# Designing a minibinder for very short patch repair endonuclease

A tyrosine stands out at this site on very short patch repair endonuclease, a DNA repair enzyme. Its aromatic ring lies among leucines, methionines and alanines on a largely helical surface with a polar rim.

Target sequence: MKSKHGFETSRERSQLMRKIRSKDTGPEKALRKLLWNAGIRYRKNVKKLPGSPDLVIQKHRVAIFIDGEFWHGHNWEDKKQKLKTNKEYWIPKIEKNIVRDQATNHKLEYLGYKVLRFWQHEIEQNPAMCYLKVMQAIEK

Starting binder: DFKRLLRLAARAARAIQDDDDPEARRIFEKLLKALARYARHGASPSTYREFERAVDEYRRYVRRRRRR

In silico complex, binder last:
């Protein structure tokens, strides 16, 4: 939740709820629907594991992260050069996140997990392909 | 039952994902399309038939490719 308090009138809250309800699914929801209906049991937001994976399929030790492109540095070398505002704030934060993501992957792999990272837009555009990648990881 | 079709579609797609045969490429795209429509629209007679057709095409393709 981006705003904790004080922003809510009855009308504003209703508009927010309509946006949430009127979208068929968030991208993560589409992937979860495919997995659930395929009989794949998962847990959401597993804080006990390194990096708090968005989804964990414990039976097969698969940890799934859904990464926002800006925050996790999609095409970072290109985007870093094109970043025009607040460079001194954003570059250190994004580069720290990239390093942290790599360390998180290694920690999970040491614990025996297969790690999948999907970009937000990747799931938005092609949840079916993301589902196939998860099913391939399960079968390994 | 959609559970079986979803799992079978995943296995079929994996089996032909690296197959360069144009027929295999077309079947792969149909499997992806069936999955995408299911994810968007949910269970329905239309999405069920789309799955069945894609899986049937895969099964026929595998039988034709095998030497006997």
């Amino acid at each position: 939740m981006k705003s904790k308090h004080g922003f809510e009138t009855s009308r504003e809250r209703s508009q927010l709820m309509r946006k949430i309800r009127s979208k068929d699914t968030g991208p993560e929801k589409a992937l979860r629907k495919l997995l659930w209906n395929a009989g794949i049991r998962y847990r959401k937001n597993v804080k006990k594991l390194p990096g708090s994976p968005d989804l964990v399929i414990q039976k097969h030790r698969v940890a799934i992260f859904i990464d926002g492109e800006f925050w996790h540095g999609h095409n970072w070398e290109d985007k870093k050069q094109k970043l025009k505002t607040n460079k001194e704030y954003w570059i250190p934060k994004i580069e720290k996140n990239i390093v942290r993501d790599q360390a998180t992957n290694h920690k999970l792999e040491y614990l025996g997990y297969k790690v999948l990272r999907f970009w937000q837009h990747e799931i938005e555009q092609n949840p079916a392909m993301c589902y196939l990648k998860v099913m391939q990881a399960i079968e390994k | 039952d959609f559970k079986r079709l979803l799992r079978l579609a995943a296995r079929a797609a994996r089996a032909i994902q690296d197959d360069d045969d144009p027929e295999a490429r077309r079947i792969f795209e149909k499997l992806l399309k069936a999955l995408a429509r299911y994810a968007r629209h949910g269970a329905s007679p239309s999405t069920y038939r789309e799955f069945e057709r894609a899986v049937d095409e895969y099964r026929r393709y595998v039988r034709r490719r095998r030497r006997r």

The binder has three helices, and the first two meet the target. All structures and outcomes here come from computation, and none has been measured in the laboratory.

## Helix 1 and the edge around target A38

Q: What does the binder mutation R7->N do?

A: It brings a large predicted loss. In helix 1, R7 rests against target A38 and hydrogen bonds to its backbone. Asparagine may be too short to reach, although the variant cannot be placed on the target reliably enough to tell.

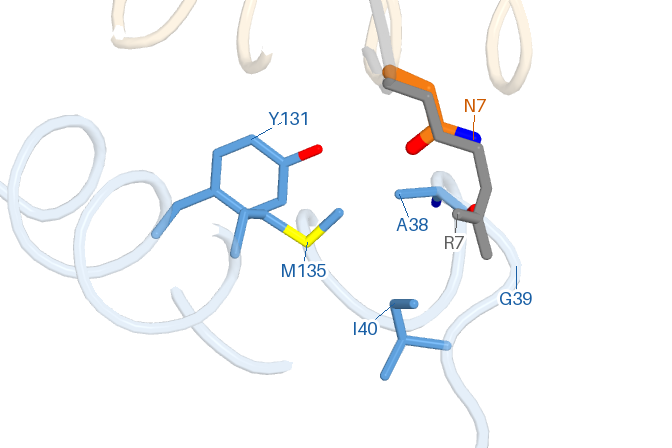
R7->N overlaid on the earlier pose, with the old side chain gray, the new one orange, and target residues including A38, G39 and Y131 blue. Only one of the repeated predictions is pictured each time, with dashes for its possible hydrogen bonds; the description keeps to bonds found in a majority of the models.

Q: How does the binder fare with R7->E, F28->Y and G42->Y together?

A: It is predicted to bind far worse, with no dependable placement. Glutamate cannot donate R7's hydrogen bond, Y28 adds a hydroxyl where F28 meets target M129 and L132, and Y42 puts a large ring in a loop that grazes target K33. Any of these could be responsible.

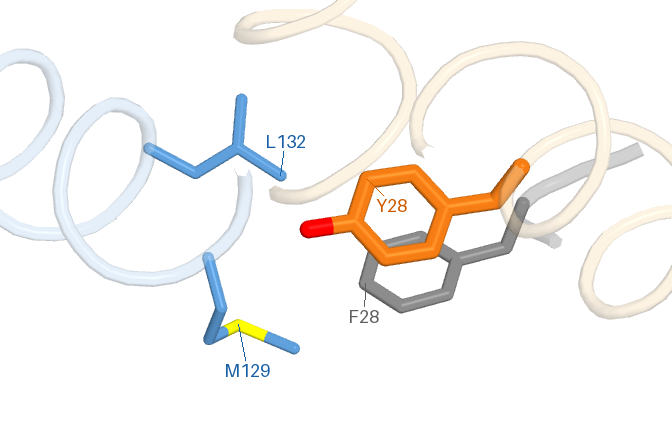
F28->Y overlaid on the earlier pose, beside target M129 and L132.

Q: What happens with K3->R, near the start of binder helix 1?

A: Predicted binding is essentially unchanged. Lysine and arginine, both long and positively charged, lie against the same target residues, A38 and G39. The starting sequence remains the best design so far.

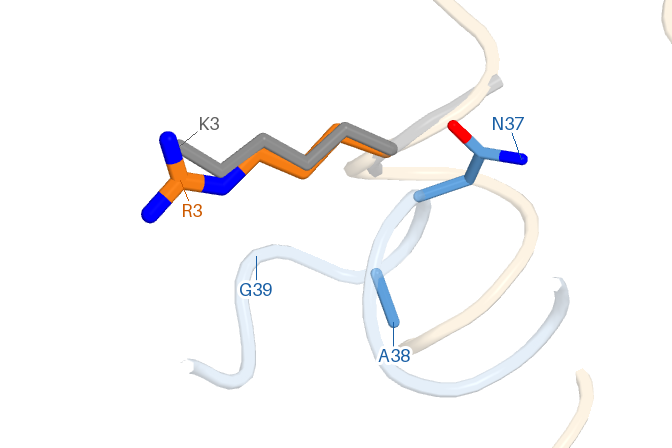
K3->R beside target N37, A38 and G39.

## Both binder helices around target N37 and Y131

Q: What is the effect of Y38->F in binder helix 2?

A: It is expected to help, and it is carried forward. Y38 touches target N37 and hydrogen bonds to it. F38 gives up that bond but stays against N37 and also meets target K33. The ring appears to matter more than the hydroxyl, perhaps because it suits the hydrocarbon stem of the lysine.

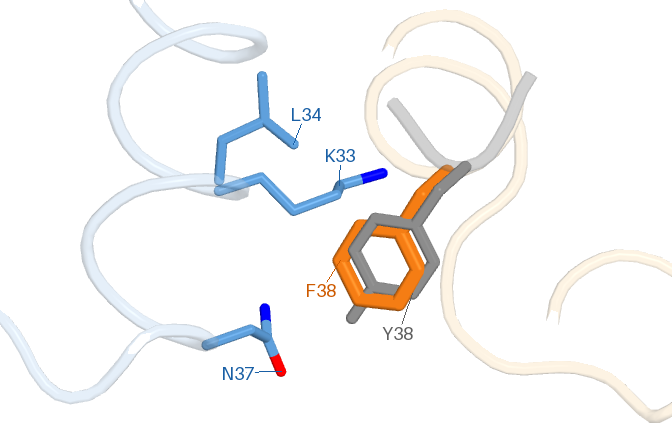
Y38->F beside target K33, L34 and N37.

Q: With F38 in place, what does R7->P do to the binder?

A: Computed binding goes down. Proline still touches target A38 but cannot hydrogen bond to its backbone. Binder K3, R11 and F38 gain contacts with target N37, E139 and L34, respectively, while binder F28 leaves target L132 and binder L32 leaves target A128. The missing arginine bond may contribute to the loss, but the contacts do not explain why proline costs less than asparagine.

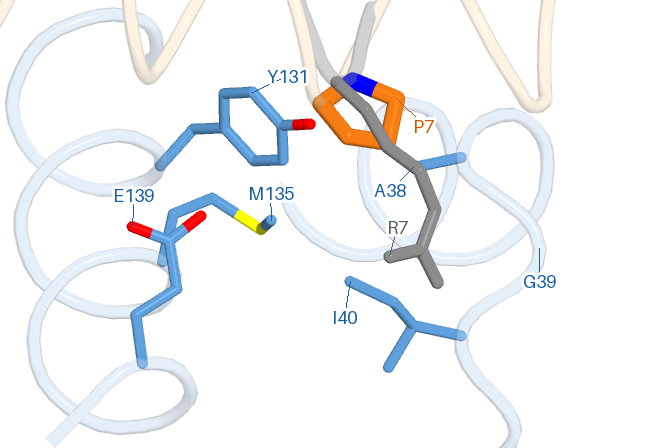
R7->P with nearby target residues including A38, Y131 and E139.

Q: How does K3->R behave in the binder that carries F38?

A: It makes no clear difference to predicted binding and is not kept. Arginine preserves the contacts with target A38 and G39. Elsewhere, binder F28 slips away from target L132 at no evident cost.

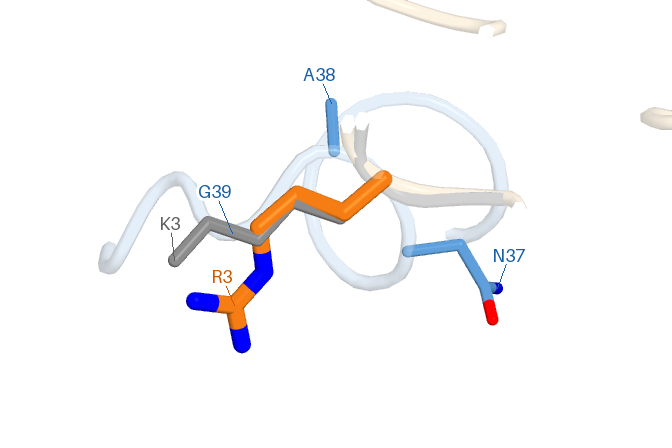
K3->R next to target N37, A38 and G39.

Q: What follows from L6->R in binder helix 1?

A: Predicted binding is greatly reduced. L6 lies against target N37 and A38, and a hydrogen bond involving backbone links it to target Y131. The variant has no trustworthy bound structure, but a long, charged side chain plausibly fits poorly where leucine sits between the target's helices.

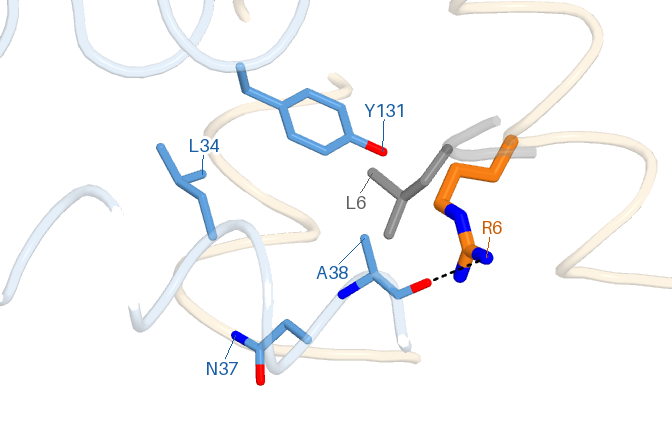
L6->R among target L34, N37, A38 and Y131.

Q: What if binder helix 2 takes F28->Y, A36->F and A39->Y at once?

A: The combination is expected to hurt badly. In the best design so far, F28 touches target L132, A36 just brushes target A128, and A39 sits against target A30 and L34 with a backbone hydrogen bond to K33. Rings in place of alanines may hold the helix away, but the variant's position is uncertain and no mutation can be singled out.

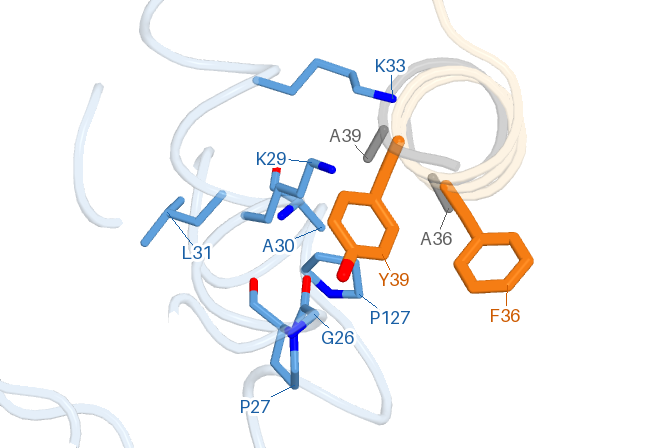
A39->Y and A36->F overlaid on the earlier pose, near target residues including A30, K33 and P127.

Q: How does the binder respond to L6->I?

A: Computed binding falls steeply. Leucine's contacts with target N37, A38 and Y131 give way to an unreliable complex. Isoleucine is equally large and also nonpolar, but it branches closer to the backbone, which suggests that shape matters here.

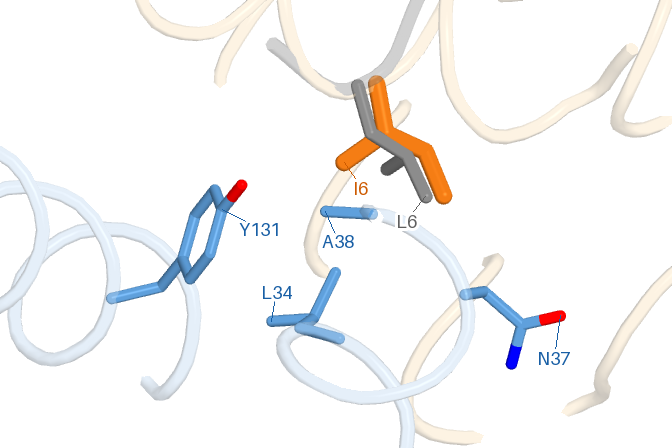
L6->I among target L34, N37, A38 and Y131.

Q: And L6->T at the same binder position?

A: This is another large predicted loss, again without a credible bound arrangement. Threonine is shorter and more polar than leucine and branches early, like isoleucine. It probably cannot fill the space beside target N37, A38 and Y131 in the same way.

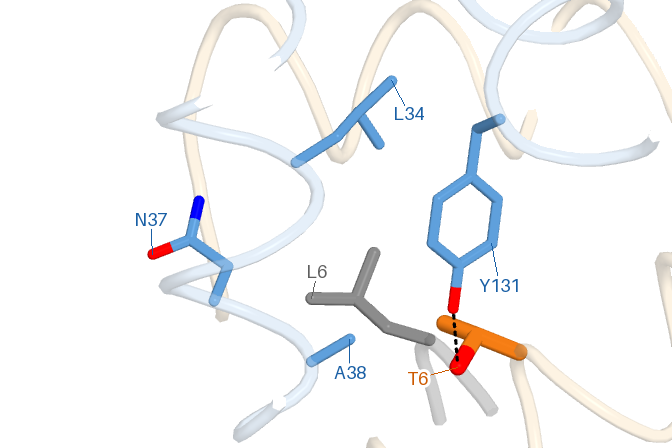
L6->T among target L34, N37, A38 and Y131.

## The target face from N126 to E139

Q: What comes of combining Q17->D, L35->A and A36->M in the binder?

A: The variant is predicted to bind much worse, and where it would sit is unclear. Beforehand, L35 nestles against target L34, A128 and Y131, while loop residue Q17 skims target Q136 and A36 skims target A128. Trimming L35 could leave a hollow in the nonpolar interface, though the new charge or the methionine may share the blame.

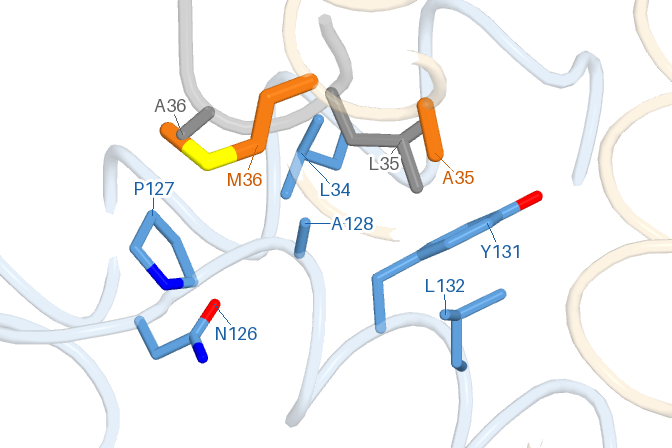
L35->A and A36->M facing target residues including L34, A128 and Y131.

Q: What does A10->V do in binder helix 1?

A: It sharply reduces predicted binding. Alanine's methyl group fits against target Y131 and M135. No reliable complex emerges with valine, whose branches may crowd those residues and which is also less suited to a helix.

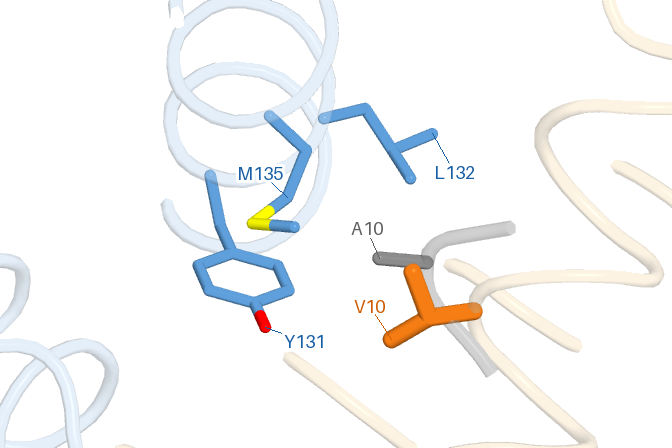
A10->V facing target Y131, L132 and M135.

Q: What does A36->N do in binder helix 2?

A: It gives a large predicted gain and joins F38 in the best design so far. Alanine hardly reaches target A128. Asparagine lies against target P127 and A128 and hydrogen bonds to N126 and the backbone of A128. Binder R40 also gains hydrogen bonds to the backbone of target E124 and Q125. Backbone groups at the start of a helix often lack partners, which may be why a small amide suits this part of the target.

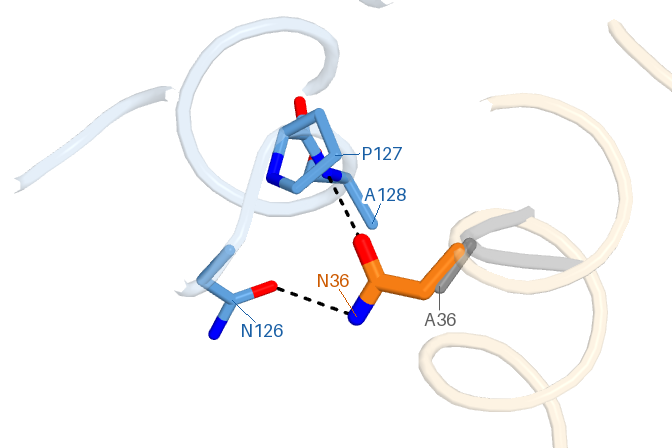
A36->N beside target N126, P127 and A128.

Q: With N36 and F38 both in the binder, what is the effect of K3->R?

A: Computed binding stays about level, so lysine is retained. Either side chain touches target A38 and G39, and arginine's larger charged group finds no additional partner.

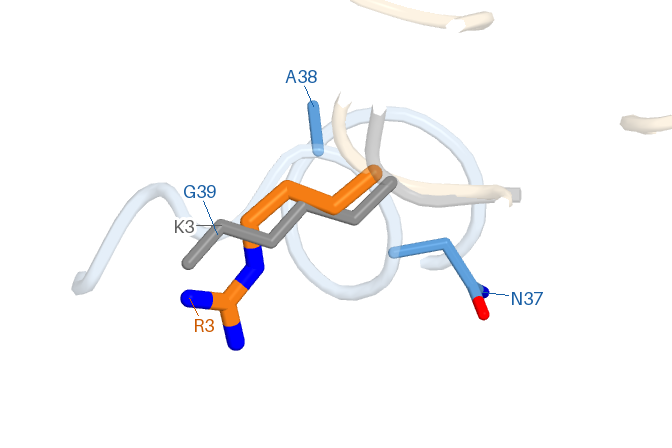
K3->R alongside target N37, A38 and G39.

Q: How does the binder fare with R14->I, F51->L and R67->L?

A: Predicted binding is improved, and all three mutations are carried forward. R14 touches target Q136 and forms a salt bridge with E139, whereas I14 covers target L132, M135 and Q136. Binder R11 takes over the salt bridge, and binder Q17 gains a hydrogen bond to target Q136. Added nonpolar contact with the charge pairing preserved is a plausible explanation. Positions 51 and 67 in helix 3 make no lasting target contact, but their contribution cannot be separated out.

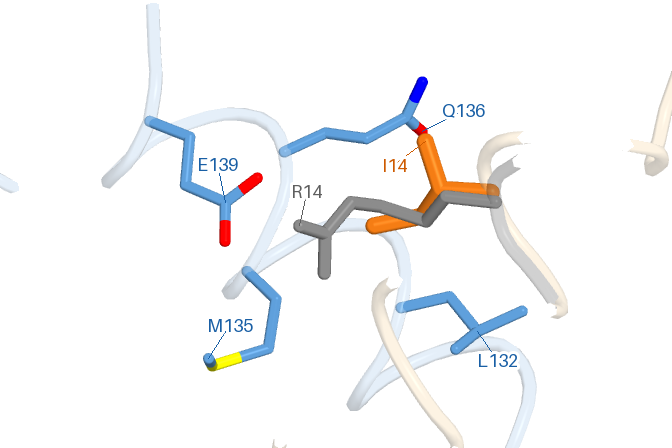
R14->I facing target L132, M135, Q136 and E139.

## Across the interface, from target N37 to L132

Q: What happens when the binder takes F2->L, L6->Q and F28->N?

A: Computed binding drops a long way. Position 2 loses its faint contact with target N37, and position 28 lets go of target L132. Q6 meets target L34, N37 and Y131 and hydrogen bonds to the L34 backbone, but lacks L6's contact with A38 and bond to Y131. Binder A10 and I14 also leave target M135, and binder Q17 loses its bond to target Q136. Helix 1 may be seated less well, though the cause is not isolated.

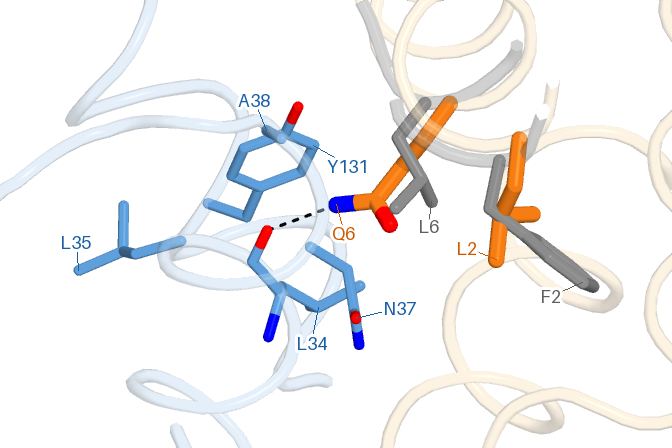
L6->Q and F2->L near target residues including L34, N37 and Y131.

Q: What about R11->Q, L32->F and F38->H in the binder?

A: Together they are predicted to bind worse. Q11 only grazes target E139, so the salt bridge is gone. F32 keeps leucine's contacts with target A128, M129 and L132 and adds N126. H38 trades target K33 for L34 and hydrogen bonds to N37, while binder Q17 loses its bond to target Q136. The lost charge pair may outweigh the new contacts, but any of the three mutations could contribute.

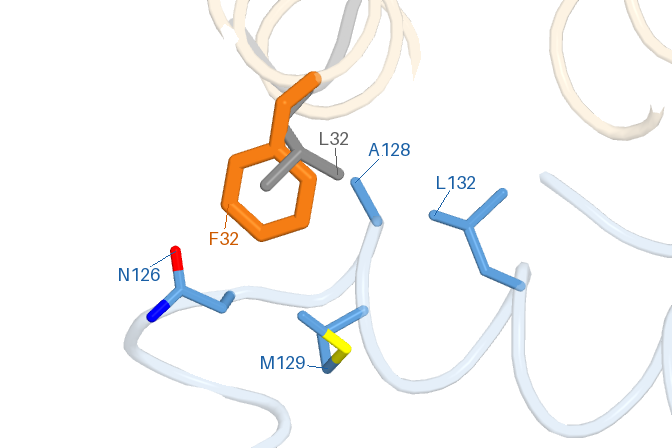
L32->F facing target N126, A128, M129 and L132.

## The whole interface

The best design overall carries R14->I, A36->N, Y38->F, F51->L and R67->L. It is predicted to bind far better than the start, and its interface is modelled with confidence.

Final binder: DFKRLLRLAARAAIAIQDDDDPEARRIFEKLLKALNRFARHGASPSTYRELERAVDEYRRYVRRRRLR

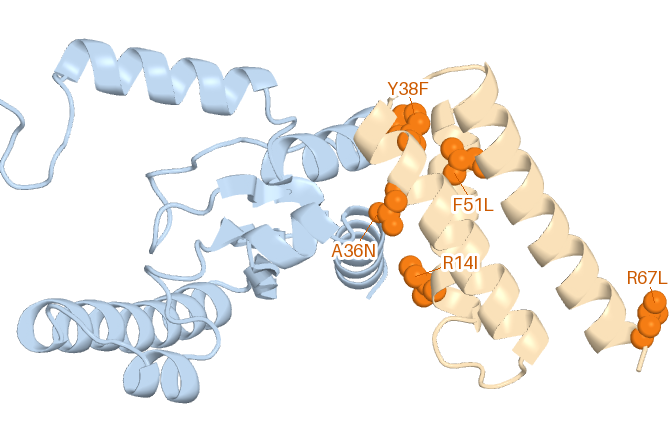
The final complex, with the target pale blue, the binder pale orange and the side chains that differ from the start as orange spheres.

The predictions favor a closely fitted nonpolar center. Binder L6 sits by target N37, A38 and Y131, while binder A10, A13, I14, F28, L32 and L35 cover the target face from A128 to M135. The clearest preferences are for leucine at 6 and a small alanine at 10. Support for I14, F28, L32, L35 and A39 comes only from contacts and combined mutations.

At the rim, the predictions favor well-placed polar groups, above all asparagine at binder position 36, facing target N126 and the A128 backbone. Binder R7 and R40 reach the target's backbone, R11 pairs with target E139, and Q17 bonds to target Q136. Binder position 38 does better with phenylalanine than tyrosine, and position 3 accepts lysine or arginine.

The changes to avoid, on these predictions, are arginine, isoleucine or threonine at binder position 6, asparagine or proline at 7, and valine at 10. With less certainty, they also argue against more polar residues at 28, trimming 35, large rings at 36 and 39, and leaving target E139 without a positive partner.